# Editing a helical minibinder against a bacterial TfoX domain

Target, a bacterial TfoX N-terminal domain-containing protein: MARDAGLEAMVNDALRGQPGLITKAMFGGWVWMQHGNLLCGAKTDSLLVRLGKDNVAWALELPGVTAMMSGTRPMRGWVRASAEAYGGGATFDPLIAGALAFVATLPRK

Starting binder, 78 residues: EEEEEEEEEDMRIFIQVLDKAEEGDLRGFLRLARRLMRRIMRRRRRRGRSEEDDEELEDLFEFFRDMLAELMEKEAQQ

Here is the predicted structure of the unmutated complex.
């Protein structure tokens, strides 16, 4: 089972009031886009977060947060948080804030 | 298990498509978008079609079409 209704509810609540949101079912999970730009994604035990390549180092120090990998190469600017990480507000909230901050730097689509 | 790995790879490729579009790399965008679409079509043949899979494919097609149009406008401005 790839969808995670609990995690989806957490992300929806954290994004309440944000402008330009579109959500979709994709690739067995759920994704959030803001102004046409991918913001984050959720599936079982996995919160995928777009922080930007200059803003991942702090997140990678946190327990339960790892780089998103393509083979042996990290996908720059992306991290994956397990429930160990996103289950605590002290980690979850800054991850969401970081994603919003990065997407704000991108052209609106 | 194999299904989850396929879906994870699809997400990785989708992100790479987005990266190529943001870089203005038309050739890279087309190559990766085609790869992703082929993977999804193969999965549909193997697993059988569903309304949810058809909707996902349509959403992706429209999304990529819009991105392609933007990239072509940027190239025409050279």

The site centred on a hydrophobic patch of the target, formed by the loop residues F27, M68 and M75 and the strand residues M26, M33, L38, L48 and W78. Around it lay the target's basic K24, K43, R50 and R80. The binder covered this surface mainly with helices 1 and 3. All complexes here were modelled, and the binding outcomes were predicted from them rather than measured.

Each mutant was made from, and compared with, the current lead, initially the starting binder. Edited residues always belong to the binder.

## Helix 1 and its neighbours on the hydrophobic patch

Mutant 1 was F14->T, at a helix 1 residue that lay against the target's M26, F27 and L38. Predicted affinity decreased sharply, and the model could not place the binder reliably. A small, polar threonine probably left much of the ring's space unfilled.

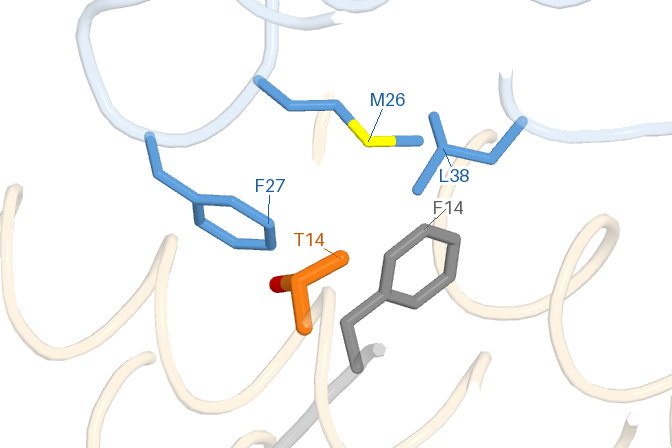
F14->T beside M26, F27 and L38, with the old side chain gray, the new one orange and target residues blue, as in all the close-ups. The close-ups each come from a single predicted structure, whose polar contacts are dashed; some don't hold up in repeat predictions, and the text doesn't count them.

Next door, I15 nestled among the target's M68, M75 and W78, and mutant 2 tried I15->F. Predicted affinity decreased. The binding geometry was too uncertain to interpret, though a rigid ring may have been too bulky for a spot that fitted isoleucine.

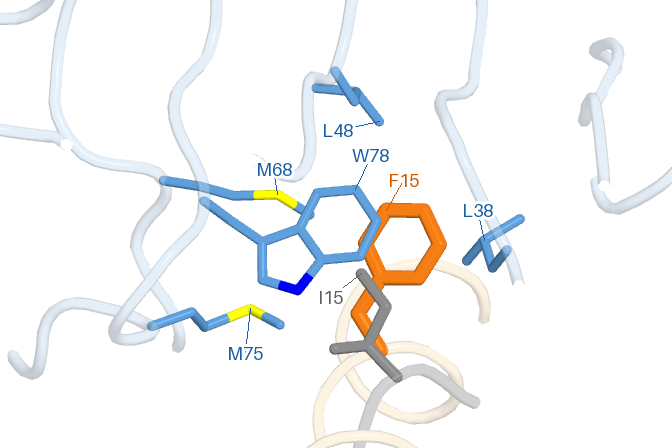
I15->F with the target's L38, L48, M68, M75 and W78.

Mutant 3 combined E22->W in helix 1 with F63->L in helix 3. E22 had formed a salt bridge with the target's R50, while F63 rested on its M33. The result was a decrease in predicted affinity, again without a dependable arrangement. Losing either the charge pair or the aromatic surface could have been responsible.

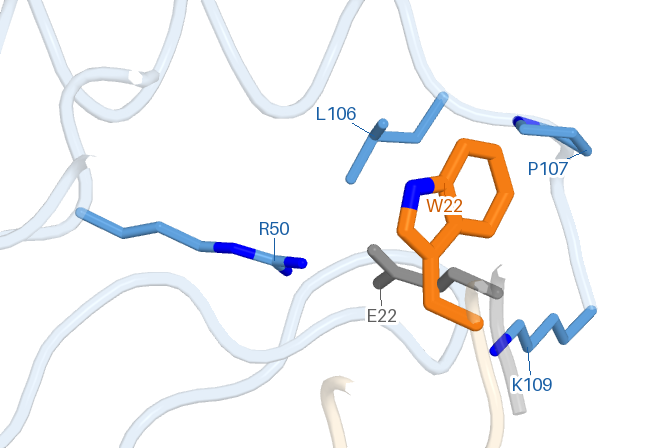
E22->W near the target's R50, L106, P107 and K109.

Mutant 4 revisited I15->F, beside the target's M68, M75 and W78, and added D59->K in helix 3, where the aspartate had paired with the target's K24. Predicted affinity fell. F15 reached L38 and L48 and kept M75 and W78, but lost M68, while K59 found no lasting partner. Lysine facing lysine seemed unfavourable, but I15->F had already been costly alone.

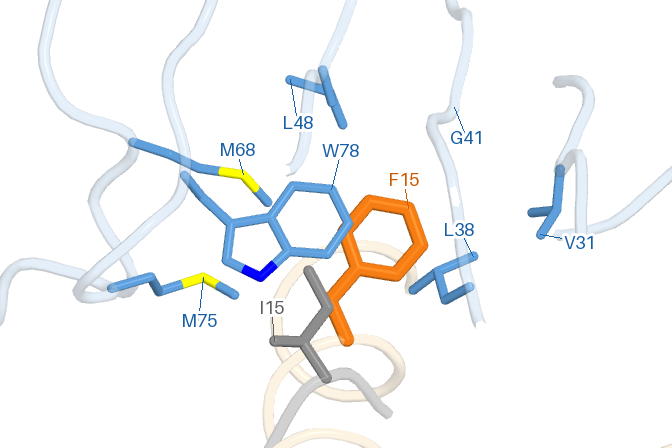
I15->F among target residues including L38, L48, M68, M75 and W78.

## The polar rim and the F27 loop

E7, early in helix 1, leaned on the target's F27. With E7->Q in mutant 5, predicted affinity was essentially unchanged. Glutamine kept the contact, suggesting that it did not depend on charge.

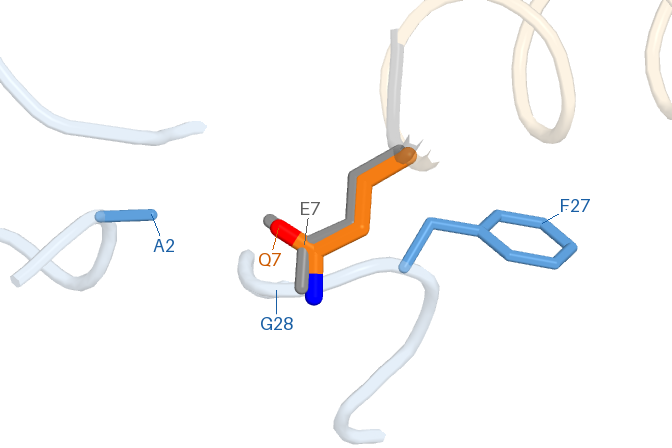
E7->Q beside the target's A2, F27 and G28.

Mutant 6 made two helix 1 edits, Q16->M and E22->I. Q16 had only grazed the target's S70 and M75, whereas E22 paired with R50. Predicted affinity decreased. M16 merely brushed M75, and I22 settled against the target's L106. That hydrophobic contact may have been poor compensation for the salt bridge, although neither edit was tested alone.

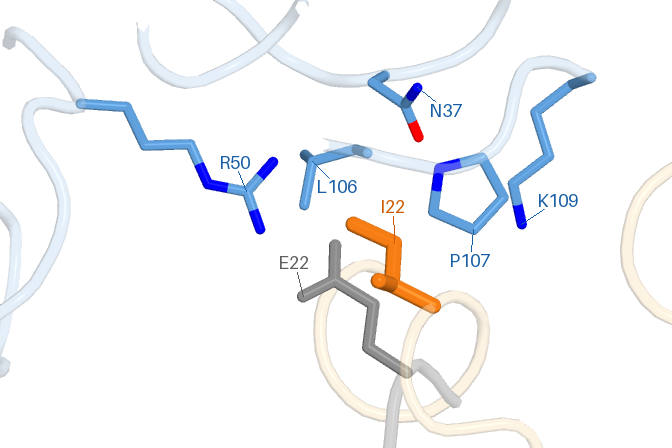
E22->I with the target's N37, R50, L106, P107 and K109.

In mutant 7, R12->K altered a helix 1 residue lying along the target's S70 and M75, and F14->V replaced the ring next to M26, F27 and L38. A large decrease in predicted affinity followed, with no trustworthy placement of the binder. The resemblance to F14->T suggested that hydrophobicity without size was insufficient at 14, though the lysine may have contributed.

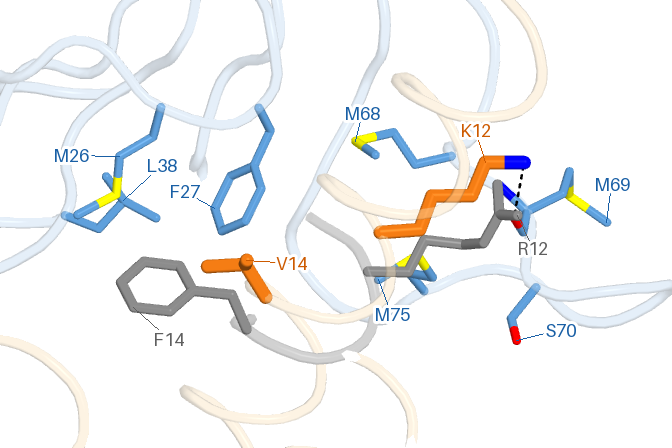
R12->K and F14->V facing target residues including M26, F27, L38, S70 and M75.

Mutant 8, I40->M, changed a helix 2 residue that only skimmed the target's F27. Predicted affinity held steady. The longer methionine made fuller contact with F27, but apparently added little to a ring already surrounded by binder residues.

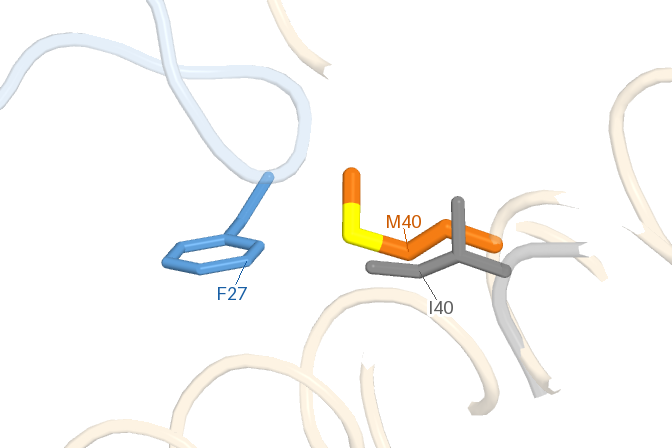
I40->M next to the target's F27.

Mutant 9 paired E7->D with E56->L in helix 3. E7 had touched the target's F27, and E56 had hydrogen bonded to that residue's backbone. There was no appreciable change in predicted affinity. D7 stayed against F27, while L56 covered M26 and F27, so nonpolar contact may have offset the lost hydrogen bond.

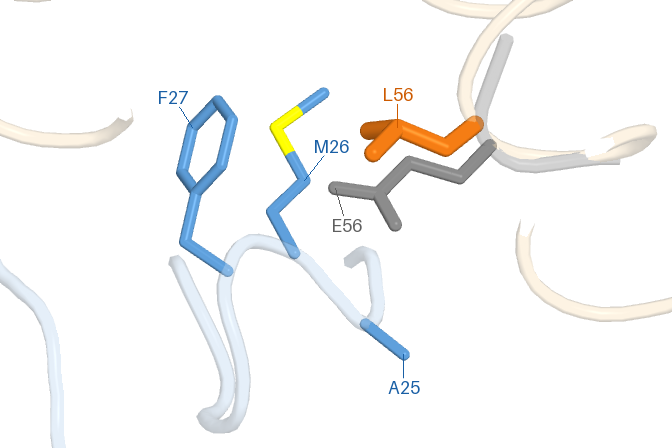
E56->L beside the target's A25, M26 and F27.

Mutant 10 removed two charges from helix 1 through E8->N and R12->Q. E8 had formed salt bridges with the target's K43 and R80, and R12 had lain across S70 and M75. Predicted affinity went down. N8 still touched K43, and Q12 kept M75 while hydrogen bonding to the M69 backbone. The missing salt bridges were a plausible cause, but could not be separated from the loss of arginine.

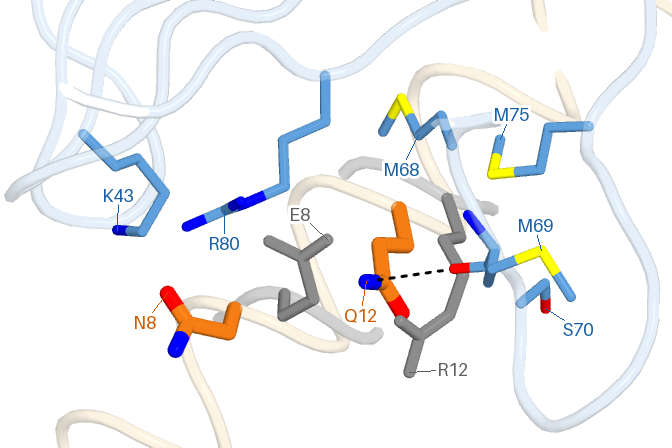
E8->N and R12->Q with the target's K43, M68, M69, S70, M75 and R80.

E22->R and E56->D made up mutant 11, changing the partners of the target's R50 and F27 backbone, respectively. Predicted affinity decreased. D56 preserved the hydrogen bond and contacted M26 and F27, but R22, while touching L106, brought a positive charge close to R50. Repulsion was a likely factor, even though the binder's D19 now paired with R50. Helix 1 also lost some hydrophobic contacts.

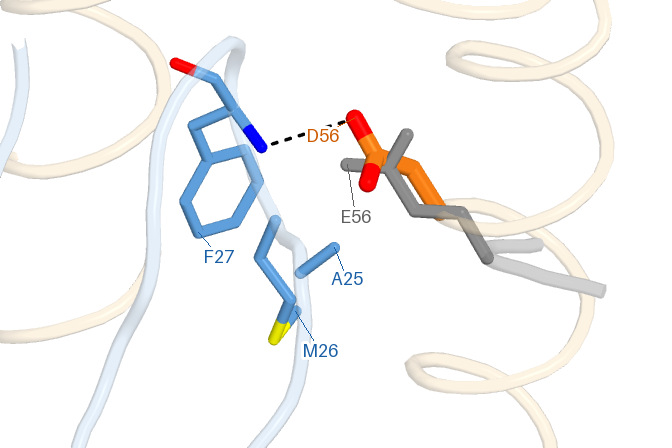
E56->D alongside the target's A25, M26 and F27.

## The strand face and the target's C-terminal end

Mutant 12 was F14->Y, at the ring lying against the target's M26, F27 and L38. Predicted affinity stayed about level. Tyrosine kept these contacts, which, set beside the threonine and valine results, suggested that the position needed a large ring and could accommodate a hydroxyl.

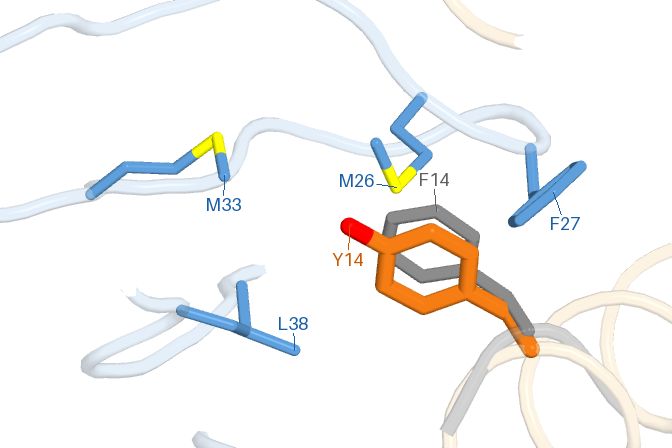
F14->Y with the target's M26, F27, M33 and L38.

Mutant 13 joined D10->N, at a helix 1 residue touching the target's F27, with D59->F, at the salt bridge to K24. Predicted affinity increased, and this became the current lead. N10 stayed on F27, while F59 spread over K24, M26 and M33. Elsewhere, the binder's D19 paired with R50, its E52 paired with R3, and its I15 reached L38. Covering the methionines and the lysine's hydrocarbon stem plausibly outweighed an exposed salt bridge, though neither edit was isolated.

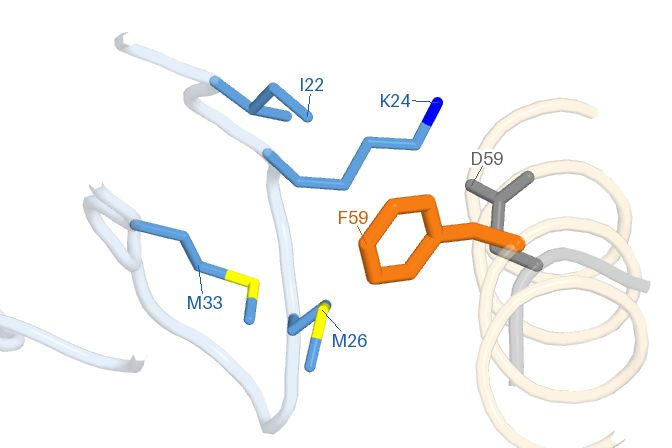
D59->F with the target's I22, K24, M26 and M33.

On that background, mutant 14 introduced M11->L in helix 1 and E70->L in helix 3. M11 had contacted the target's F27 and L48, and E70 had scarcely reached K109. Predicted affinity rose again, so both edits were carried forward. L11 kept F27 and exchanged L48 for M68, while L70 lay against K109. The binder's F14 also gained M33, although its L18 lost L38. Either leucine could have improved the nonpolar fit.

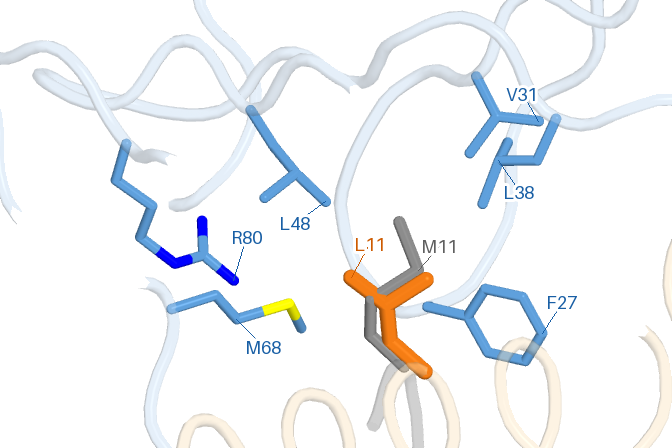
M11->L among target residues including F27, L38, L48 and M68.

Mutant 15 was D66->R, at a helix 3 position with no consistent target contact. It brought an increase in predicted affinity and became the current lead. R66 ran alongside K109, the last residue of the target sequence, and hydrogen bonded to its backbone, while the binder's L18 regained L38. Arginine's reach probably allowed an interaction that aspartate could not make, despite the lysine's like charge.

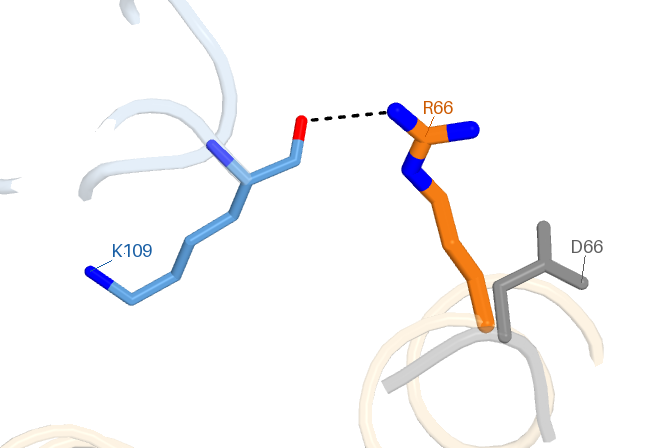
D66->R beside the target's K109.

## Around M26 and the edges of the interface

Mutant 16 combined L18->Q in helix 1 with E56->V. L18 had rested on the target's L38, while E56 touched M26 and hydrogen bonded to the F27 backbone. Predicted affinity decreased. Q18 traded its nonpolar contact for a hydrogen bond to the L38 backbone, and V56 retained only M26. Either exchange could have been unfavourable.

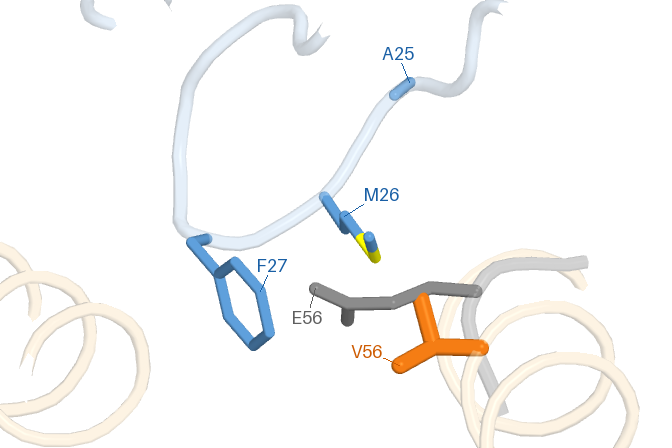
E56->V, made together with L18->Q, near the target's A25, M26 and F27.

Mutant 17 applied E56->V alone to that same contact with the target's M26 and F27. Predicted affinity again declined, so this edit was enough to cause a loss, and the effect of L18->Q remained unresolved. Besides the hydrogen bond, the binder lost E52's contacts with R3 and A25 and L60's with M26. Since leucine had been tolerated in an earlier background, the hydrogen bond was probably not the whole explanation. Valine is shorter, did not reach F27, and suits helices less well.

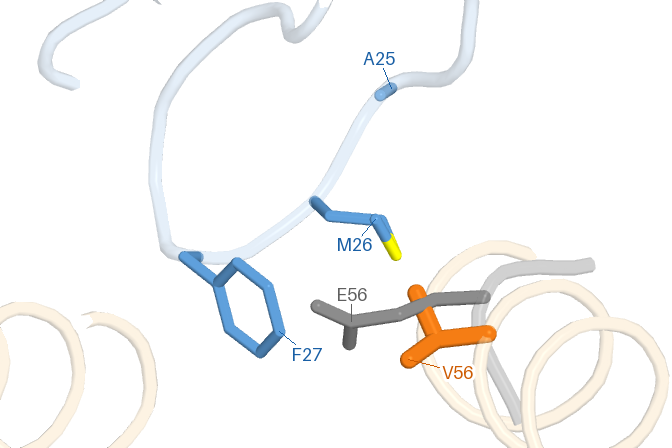
E56->V on its own, with the target's A25, M26 and F27.

Mutant 18 brought together E7->Q and I40->L. In the current lead, E7 touched the target's F27 and G28, and I40 had no regular partner. Predicted affinity hardly moved. Q7 kept F27 and L40 stayed clear of the target, consistent with both positions being peripheral.

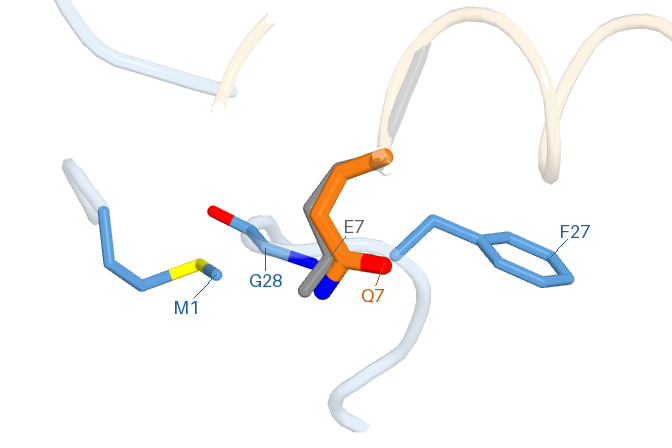
E7->Q near the target's M1, F27 and G28.

Mutant 19, E62->A, shortened a helix 3 residue that made no persistent contact with the target. Predicted affinity remained much the same. Alanine made no contact either, so there was probably little to gain or lose.

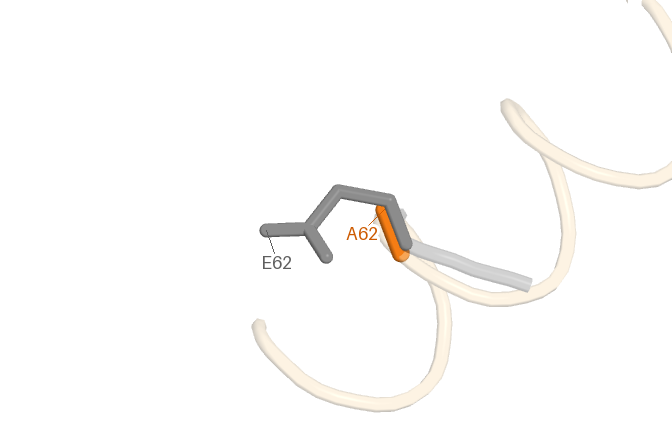
E62->A, with no target residue near enough to be drawn.

## The whole interface

The best design was mutant 15, carrying D10->N, M11->L, D59->F, D66->R and E70->L. Its predicted affinity was far higher than the starting binder's, and its interface was modelled with confidence.

Final binder: EEEEEEEEENLRIFIQVLDKAEEGDLRGFLRLARRLMRRIMRRRRRRGRSEEDDEELEFLFEFFRRMLALLMEKEAQQ

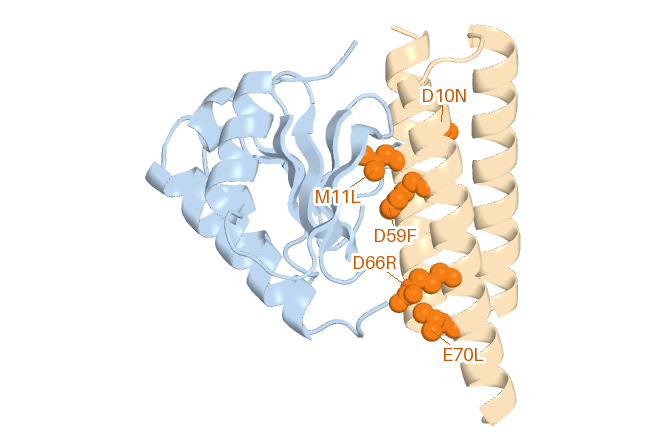
The final complex, with the target pale blue, the binder pale orange and side chains that differ from the start shown as orange spheres.

Overall, the predictions favoured a hydrophobic centre on helix 1: phenylalanine or tyrosine at 14 against the target's F27 and L38, and isoleucine at 15 against M68, M75 and W78, flanked by L11 and L18. On helix 3, they favoured F59 over the target's K24, M26 and M33, with L60 and F63 alongside, and R66 and L70 against K109. R66 was the only gain tested alone, and it relied on a chain end that might differ in a longer protein.

At the rim, the predictions favoured keeping the binder's acidic E8 opposite K43 and R80, its E22 opposite R50, and its R12 along S70 and M75, though this evidence came from paired edits. Position 56 appeared to need a side chain that reached F27, by hydrogen bonding or nonpolar contact. Positions 7, 40 and 62 tolerated the edits tried. The choices to avoid, by these predictions, were small residues at 14, phenylalanine at 15, valine at 56 and, less certainly, positive charges facing the target's R50 or K24.